The target is an N-acetyltransferase from Bacillales.

Target sequence: MKRIREAKEVDMEVVYMMGYDVWGENISSQDYIAMCNESSKYKRGIWYALEESNTKNLLCSLIVYKLNPSENMIVRGIGSIATPKPLRNRGYASFLIKEVINQLERNDQCDLIFFV

Starting antibody Fv, with the heavy and light chains each numbered sequentially: VH: QVQLPESGPRLVKPSETLSLTCSVSGEPGKYSVAYETWIRQHPGKGLEWIGNILSSSGTKYSPSLKTRLTISIDTSKNQFYLRLNSATAADTAVYYCARQLSSFSPYHYRFDRMEVWGQGTTVTVSS VL: DIVMTQSPLSLPVTPGEPASISCRSSQSFDDSSGNYYVDWYLQKPGQSPQLLIYLASNRASGVPDRFSGSGSGTYFTLKISRVEAEDVGVYYCMQRYESPYTFGQGTKVEIK

Predicted structure:
């Protein structure tokens, strides 16, 4: 009972905080979230989350970038994969990655998908 | 505890800049963030969210005011500011500052509420 | 912008009786992550707004348990199980799903 969806504005603090213990670099959560909100790199991507259907809780997240090196080549990058610390090692990241790859292949007809 | 007294001039001439200061005390916890927020209320009308700031650079503005509006923060003084350029009579209102606090748990649940409000200051834009 | 529409706009009440205020959003919130980002505020005469309910159903600190919130999708309700004289003022709902965050028009509650 899990589904993937694009993250919405209301989700973004929760999404960013999934990786805070790994990527926060000992800065305050306030500064960390502000840096994420202002990231020009993140603004170029689309965030996806794995959602538990009954609770609507977000279990895992990642960002997808459009990397196309030419008009004839469709390339996507997957980055910033994070799972909340207490939910790690339950296969959520693998599930989300697999479902996003399937969706990208079906909908975007990708030539290549990279992990960035 | 967070306390949010507002201060600034109560009378502003048309075309001039409306400037307000809100004093903030109390740092959020490690797993909390605070959005320092401005809200106004026109005479006899309801509440209007104007914008907020997270840290020194993370601002969001109401689209209707965005071209005239600057919200900034000075953490060394524990103050944040509202600057609204080219004031008109339509900017006459009671201006409130407020703190929206978001708290994150290790299970990624969030508690998010705007519980602390200033007492408000009346600003009149008039010749 | 998300529009929040309150009903009724004026609510005369008798102390001891229940009261109910509704708030309808112009967009559905059913795809949210387990929370409904709709708050309720009371502005008593001559005072700043005070938070009553956050995330649709949670009472703020010090708010009596006669206040409750509920709702989902586009329709949210604030209920007062037994109105007291101190409950008079203007009640506002607010959405925090997307900026600009928007308030309902207000519901003025007053004693008959």
């Amino acid at each position: 009972m899990k589904r993937i969806r694009e993250a919405k504005e209301v989700d973004m603090e929760v999404v960013y905080m999934m990786g805070y213990d790994v990527w926060g670099e000992n800065i305050s959560s306030q500064d960390y979230i502000a840096m994420c909100n202002e990231s020009s790199k993140y603004k170029r991507g689309i965030w996806y989350a794995l959602e538990e259907s009954n609770t609507k809780n977000l279990l895992c997240s990642l960002i997808v970038y459009k990397l196309n090196p030419s008009e004839n080549m469709i390339v996507r990058g997957i980055g910033s994969i994070a799972t909340p610390k207490p939910l790690r090692n339950r296969g959520y990241a693998s599930f989300l990655i697999k479902e996003v790859i399937n969706q990208l292949e079906r909908n975007d007809q990708c030539d290549l998908i990279f992990f960035v | 505890q967070v306390q949010l007294p507002e201060s600034g001039p109560r009378l502003v001439k048309p075309s001039e800049t409306l400037s307000l200061t809100c004093s903030v005390s109390g740092e959020p916890g490690k797993y909390s963030v605070a959005y320092e927020t401005w809200i106004r209320q026109h005479p006899g009308k309801g509440l209007e969210w104007i914008g907020n700031i997270l840290s020194s650079s993370g601002t969001k503005y109401s689209p209707s005011l965005k071209t005239r509006l600057t919200i900034s923060i000075d953490t060394s003084k524990n103050q944040f500011y509202l600057r609204l350029n080219s004031a008109t009579a339509a900017d006459t209102a009671v201006y409130y500052c407020a703190r929206q606090l978001s708290s994150f748990s290790p299970y990624h649940y969030r508690f998010d509420r705007m519980e602390v409000w200033g007492q408000g200051t009346t600003v009149t834009v008039s010749s | 912008d998300i529009v929040m529409t309150q009903s009724p706009l004026s609510l005369p009440v008798t102390p001891g009786e229940p009261a109910s205020i509704s708030c309808r959003s112009s967009q559905s919130f059913d795809d949210s992550s387990g929370n409904y980002y709709v708050d309720w505020y009371l502005q008593k005469p001559g005072q700043s707004p005070q938070l009553l309910i956050y995330l649709a159903s949670n009472r703020a600190s010090g708010v009596p348990d006669r206040f409750s919130g509920s709702g989902s999708g586009t329709y949210f309700t604030l209920k007062i199980s037994r109105v007291e004289a101190e409950d008079v003022g203007v009640y506002y709902c607010m959405q925090r799903y997307e900026s600009p965050y928007t308030f309902g028009q207000g519901t003025k509650v007053e004693i008959k």

All structures and binding changes described here are computed predictions, not measurements.

In round 1, the variant with heavy Y31->D, Y107->I and H108->N plus light S33->G is predicted to be less able to bind than the starting design, which remains the incumbent. The two tyrosines lie against target Y20 and P86, and neither replacement keeps that contact. Heavy N108 rests on target T55, whereas the histidine reaches P84 and the L58 backbone, and light G33 gives up a hydrogen bond to target D11. Lost aromatic packing may contribute, though the swaps cannot be judged separately.

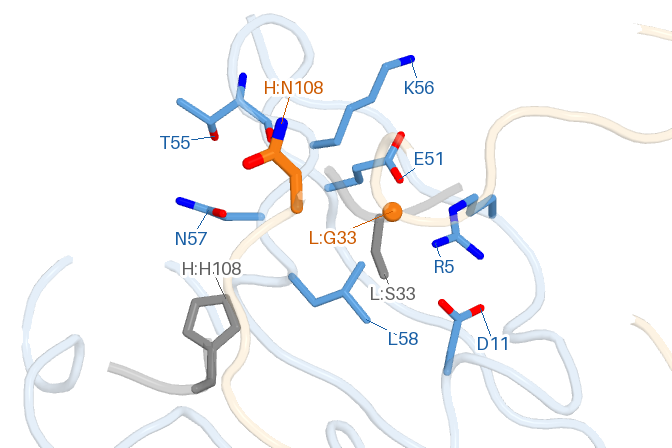
Light S33->G and heavy H108->N near target D11, T55 and L58, with old side chains gray, new ones orange and target residues blue. Throughout, dashed lines are the polar contacts of just the one model drawn; the discussion ignores those that don't recur across predictions.

With heavy Y35->N, Y109->R and R110->Y plus light S32->F in round 2, modelled binding comes out far weaker. The variant has no reliable pose, so only the old contacts offer clues. Heavy Y35 hydrogen-bonds to target E13, and heavy R110 forms a salt bridge with it. Removing both partners probably leaves that carboxylate poorly satisfied.

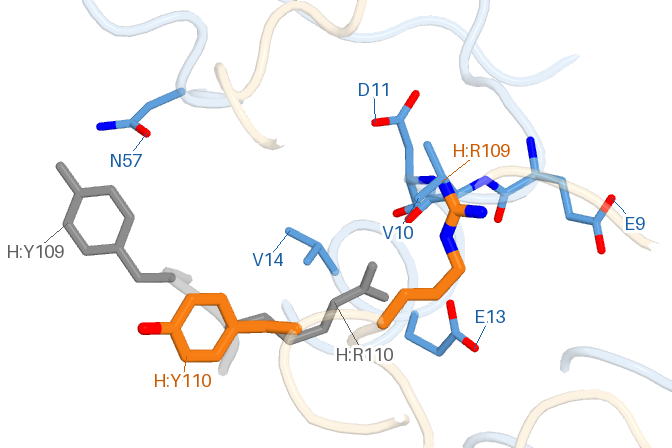
Heavy R110->Y and Y109->R, laid onto the incumbent's pose near target V10, E13, V14 and N57.

Round 3 combines heavy P28->G, K60->I, P106->L and Y107->F, and its predicted binding trails the incumbent's by a wide margin. No dependable structure emerges. Isoleucine cannot reproduce the salt bridge from heavy K60 to target E9, and replacing two prolines may also loosen their loops.

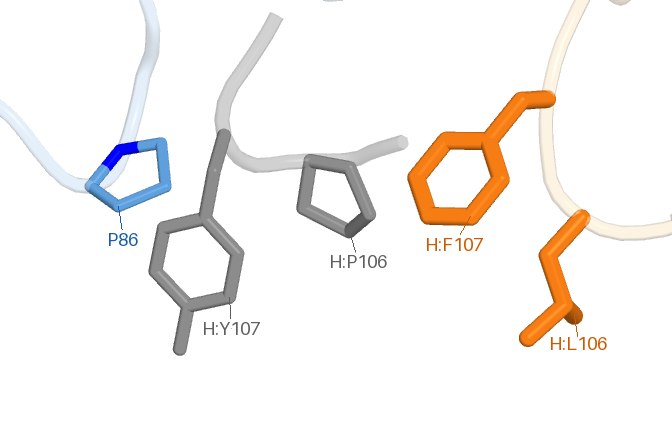
Heavy Y107->F and P106->L, laid onto the incumbent's pose beside target P86.

In round 4, the binder bearing heavy S32->A and S57->A plus light G34->M is expected to engage the target about as tightly as the incumbent, which stays. Heavy position 32 bonds to target S29 through its backbone, so alanine can serve as well as serine. The other two positions only graze the target, before and after.

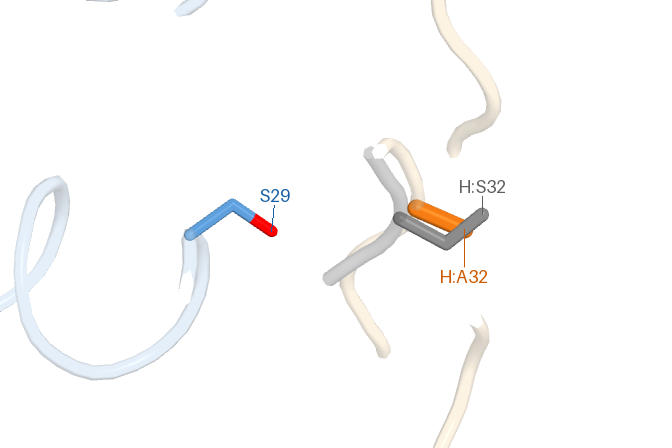
Heavy S32->A beside target S29.

The round 5 variant, heavy K30->R, G58->S and F104->Y plus light S33->A, is predicted to be better able to bind and becomes the incumbent. Heavy S58 settles against target A34 and E38 and hydrogen-bonds to N37, on a helix the glycine hardly reaches. Heavy Y104 keeps a ring against target E13 and M17 while adding a hydrogen bond to E13. Heavy R30 trades packing on target Y20 for a bond to the E25 backbone. Together these gains appear to outweigh the bond to target D11 lost with light S33.

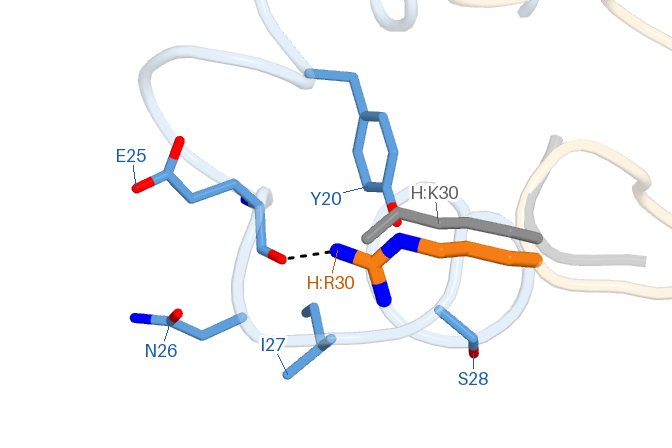
Heavy K30->R near target Y20 and E25 through S28.

With heavy A34->S and Y35->K plus light Y97->I and S99->K in round 6, computed binding comes out far weaker, and the binder cannot be placed with confidence. In the incumbent, light Y97 covers target V10 and light S99 hydrogen-bonds to target E9. Lysine might seem a natural partner for that glutamate, but it may be too long for a site suited to a short hydroxyl.

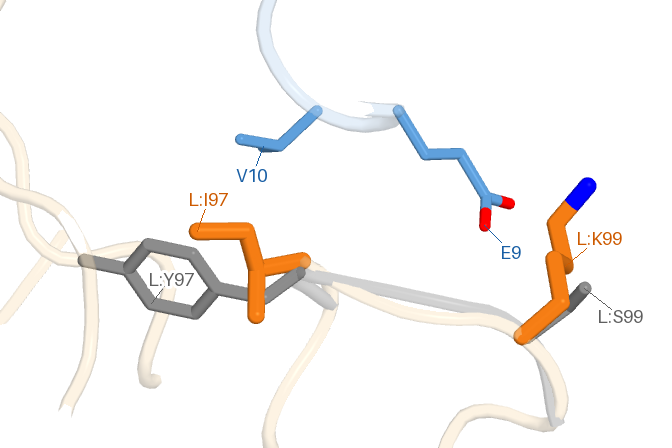
Light Y97->I and S99->K, laid onto the incumbent's pose at target E9 and V10.

Round 7 brings heavy S32->D, S57->T, P106->Y and H108->L. Predicted binding surpasses the incumbent's, and all four swaps carry forward. Heavy Y106 now lies against target P86, where the proline has no lasting contact. Aromatic rings pack well on proline, making this a plausible source of the gain, although it is not tested alone. Heavy D32 and T57 remain peripheral, and L108 has no steady partner at this stage.

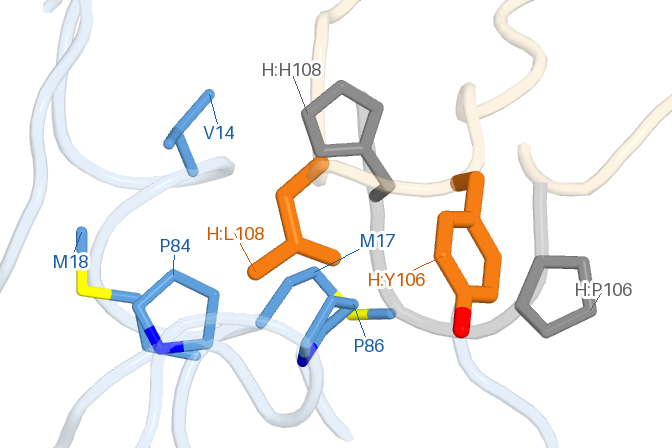
Heavy H108->L and P106->Y near target M17, M18, P84 and P86.

In round 8, the binder bearing heavy L108->I plus light D30->S and S99->D is expected to engage the target far less tightly. There is no trustworthy pose, but light D99 would put a negative charge where serine bonds to target E9, so repulsion is a reasonable suspect.

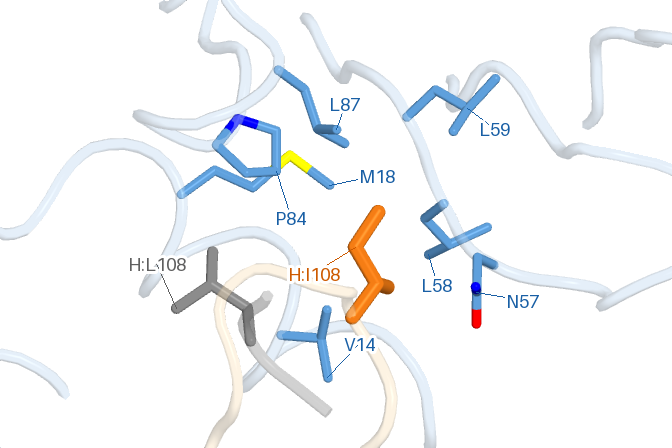
Heavy L108->I among target V14, M18, P84 and L87.

The round 9 variant, heavy S58->Q, T59->V and Y106->F, is predicted to be far less able to bind. Heavy F106 still covers target P86 and adds P84, while heavy Q58 keeps a hydrogen bond to target N37 but loses the one to E38. Nearby, heavy L54 leaves target I33 and heavy S55 releases target D31. The longer glutamine may displace this loop, but other contacts form too, and the size of the drop is not well explained.

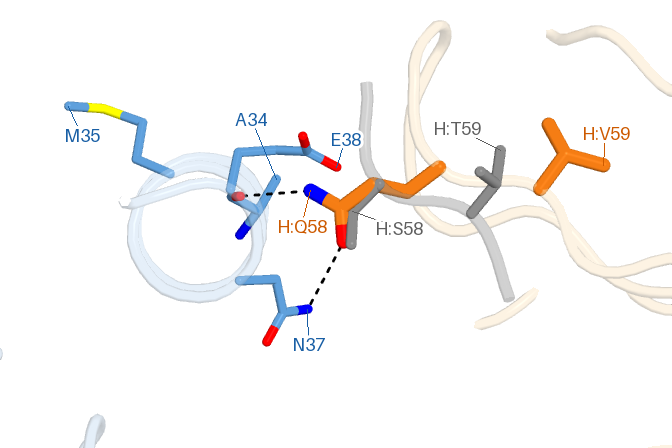
Heavy S58->Q and T59->V beside target A34, N37 and E38.

With heavy Y109->R plus light G34->R and S99->T in round 10, modelled binding comes out stronger, giving a new incumbent. Light T99 preserves the serine's hydrogen bonds to target E9 and adds packing against it, as suits a hydroxyl with an extra methyl group. Light R34 exchanges a backbone bond with target K56 for a hydrogen bond to N57. Heavy position 109 has no stable contact either way, so the light swaps seem the likelier contributors.

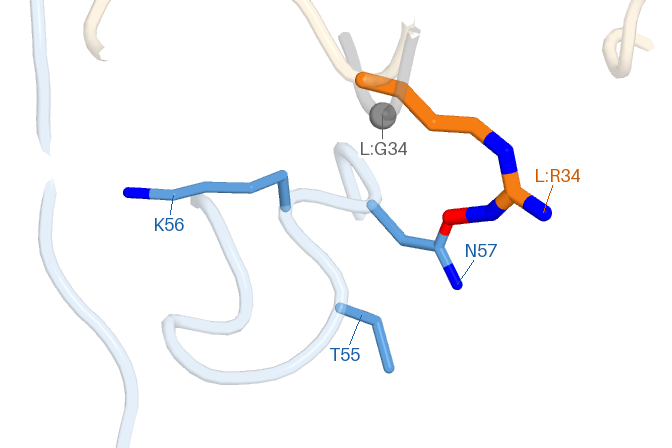
Light G34->R near target T55, K56 and N57.

Round 11 introduces heavy D32->W and K60->R plus light S32->Y, and predicted binding trails the incumbent's. Heavy R60 retains the salt bridge to target E9, heavy W32 merely brushes the surface, and light Y32 gains contacts with target R5 and K8. The bond from heavy S55 to target D31 disappears again, but otherwise the contacts do not explain the decline.

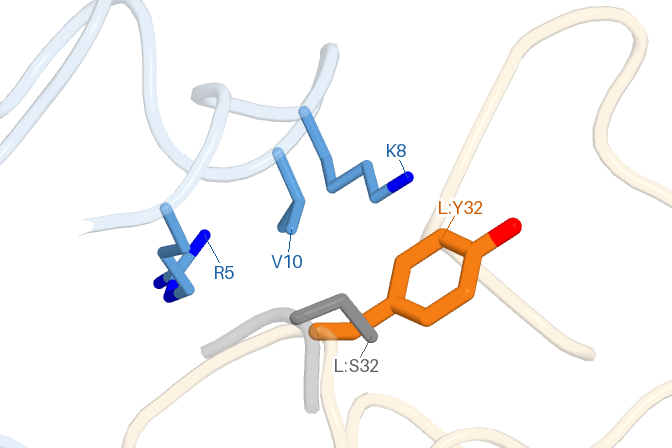
Light S32->Y near target R5, K8 and V10.

In round 12, the binder bearing heavy T57->S and Y106->P plus light D31->Q and A33->Y is expected to hold the target far less tightly, and no clear pose is found. The swaps remove the ring on target P86 and the charge paired with target R3. Tyrosine at light 33 may also be too bulky for the space beside target R5, D11 and K56.

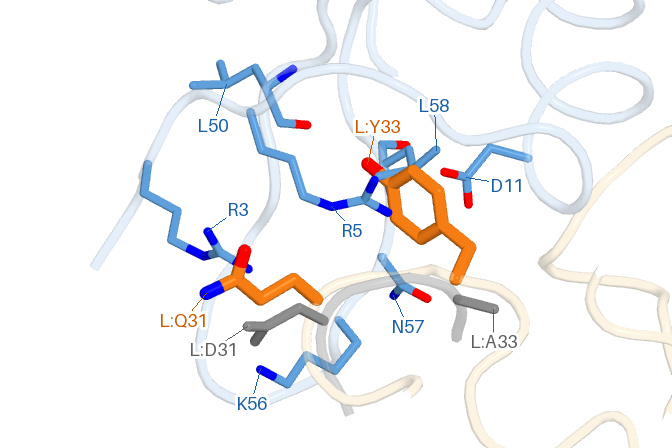
Light D31->Q and A33->Y, laid onto the incumbent's pose near target R3, R5, D11 and K56.

The single swap of round 13, heavy S105->D, is predicted to leave the binder better able to bind, and it is kept. Neither residue touches the target steadily. Elsewhere, heavy R109 comes to rest on target N57 and light D31 gains a backbone bond to target K8. The benefit therefore looks indirect, perhaps arising from the shape or charge balance of CDR-H3.

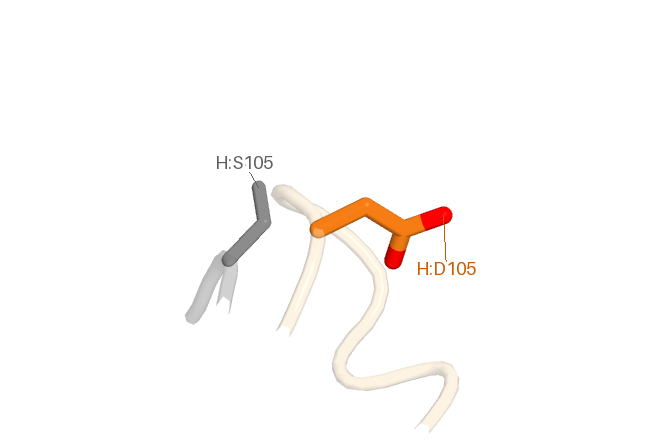
Heavy S105->D, with no target residue close enough to be drawn.

With heavy T57->K and S58->M plus light Y97->V and E98->K in round 14, computed binding comes out far weaker, without a credible pose. Methionine cannot replace the hydrogen bonds from heavy S58 to target N37 and E38, and valine offers target V10 less surface than light Y97 does. Either loss could matter.

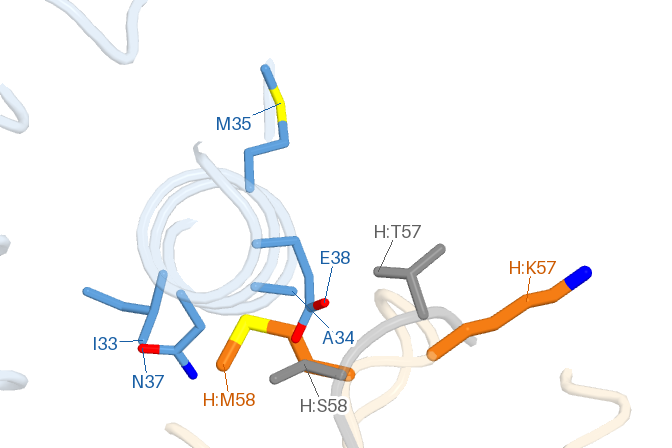
Heavy S58->M and T57->K, laid onto the incumbent's pose near target A34, N37 and E38.

In round 15, predicted binding by the light D31->G variant resembles that of the incumbent, which stays. Both the salt bridge to target R3 and the backbone bond to K8 vanish. That ion pair apparently contributes little, possibly because water satisfies its charges nearly as well.

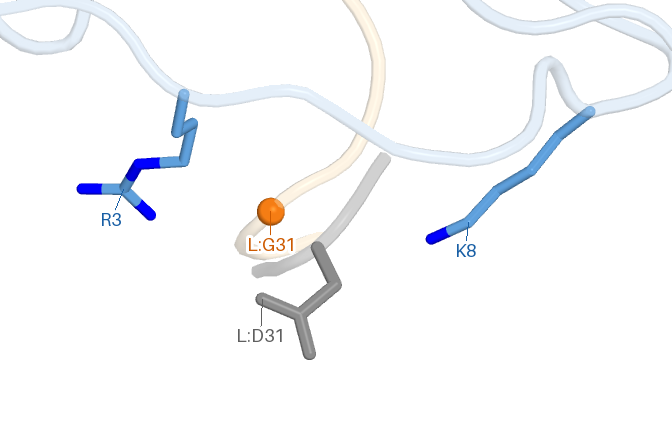
Light D31->G beside target R3 and K8.

In round 16, the binder bearing heavy S103->T is expected to engage the target about as tightly as the incumbent, and the swap is not kept. Neither side chain has a lasting target contact. The backbone bond from light D31 to target K8 is lost, again without evident cost.

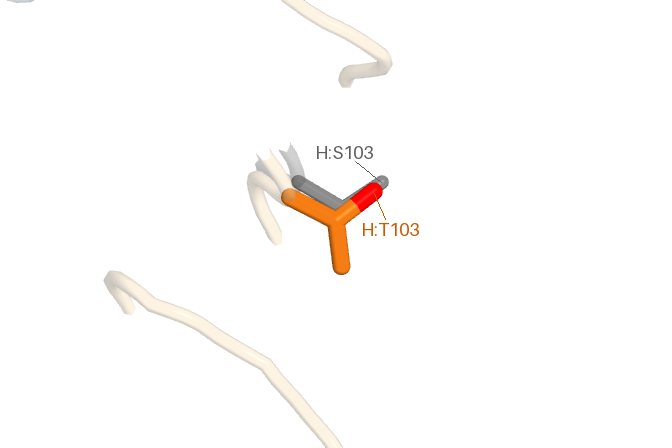
Heavy S103->T, with no target residue close enough to be drawn.

The best design overall is the round 13 variant, which accumulates the swaps of rounds 5, 7, 10 and 13. It is predicted to bind far better than the starting design, through a confidently modelled interface.

Final sequence: VH: QVQLPESGPRLVKPSETLSLTCSVSGEPGRYDVAYETWIRQHPGKGLEWIGNILSSTSTKYSPSLKTRLTISIDTSKNQFYLRLNSATAADTAVYYCARQLSSYDYYLRRFDRMEVWGQGTTVTVSS VL: DIVMTQSPLSLPVTPGEPASISCRSSQSFDDSARNYYVDWYLQKPGQSPQLLIYLASNRASGVPDRFSGSGSGTYFTLKISRVEAEDVGVYYCMQRYETPYTFGQGTKVEIK

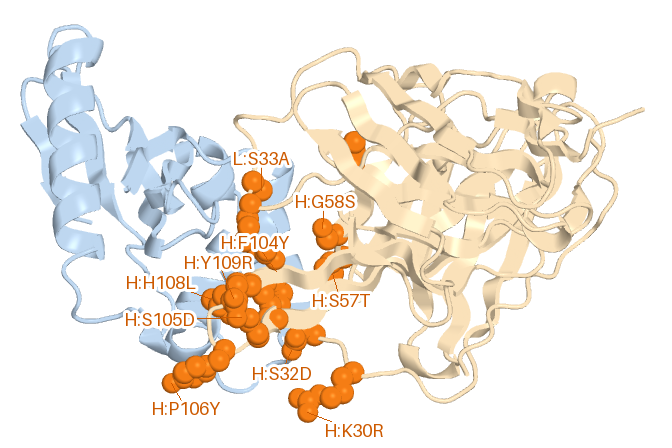
The final complex, with the target pale blue, the binder pale orange and side chains that differ from the start as orange spheres.

The predictions favor a binder that meets the target's acidic helices with hydrogen-bond donors and well-placed positive charges. Target E13 is surrounded by heavy Y35, S102, Y104 and R110, while target E9 pairs with heavy K60 and a short hydroxyl side chain at light 99. Along the target helix from Q30 to E38, heavy L54 supplies packing, and small serines at heavy 55 and 58 supply hydrogen bonds. The nonpolar patches take rings or leucine: light Y37 and Y97 on target V10, heavy Y106 and Y107 on target P86, and heavy Y104 and L108 around target M17. Aspartate is favored at heavy 105 despite making no direct contact, whereas the salt bridge from light D31 appears dispensable.

The predictions disfavor variants that strip away the partners of target E9 or E13, put a charge at light 99, lengthen heavy 58 beyond serine, or replace the ring at light 97. Each of those changes appears only alongside other swaps, so its individual cost remains an inference.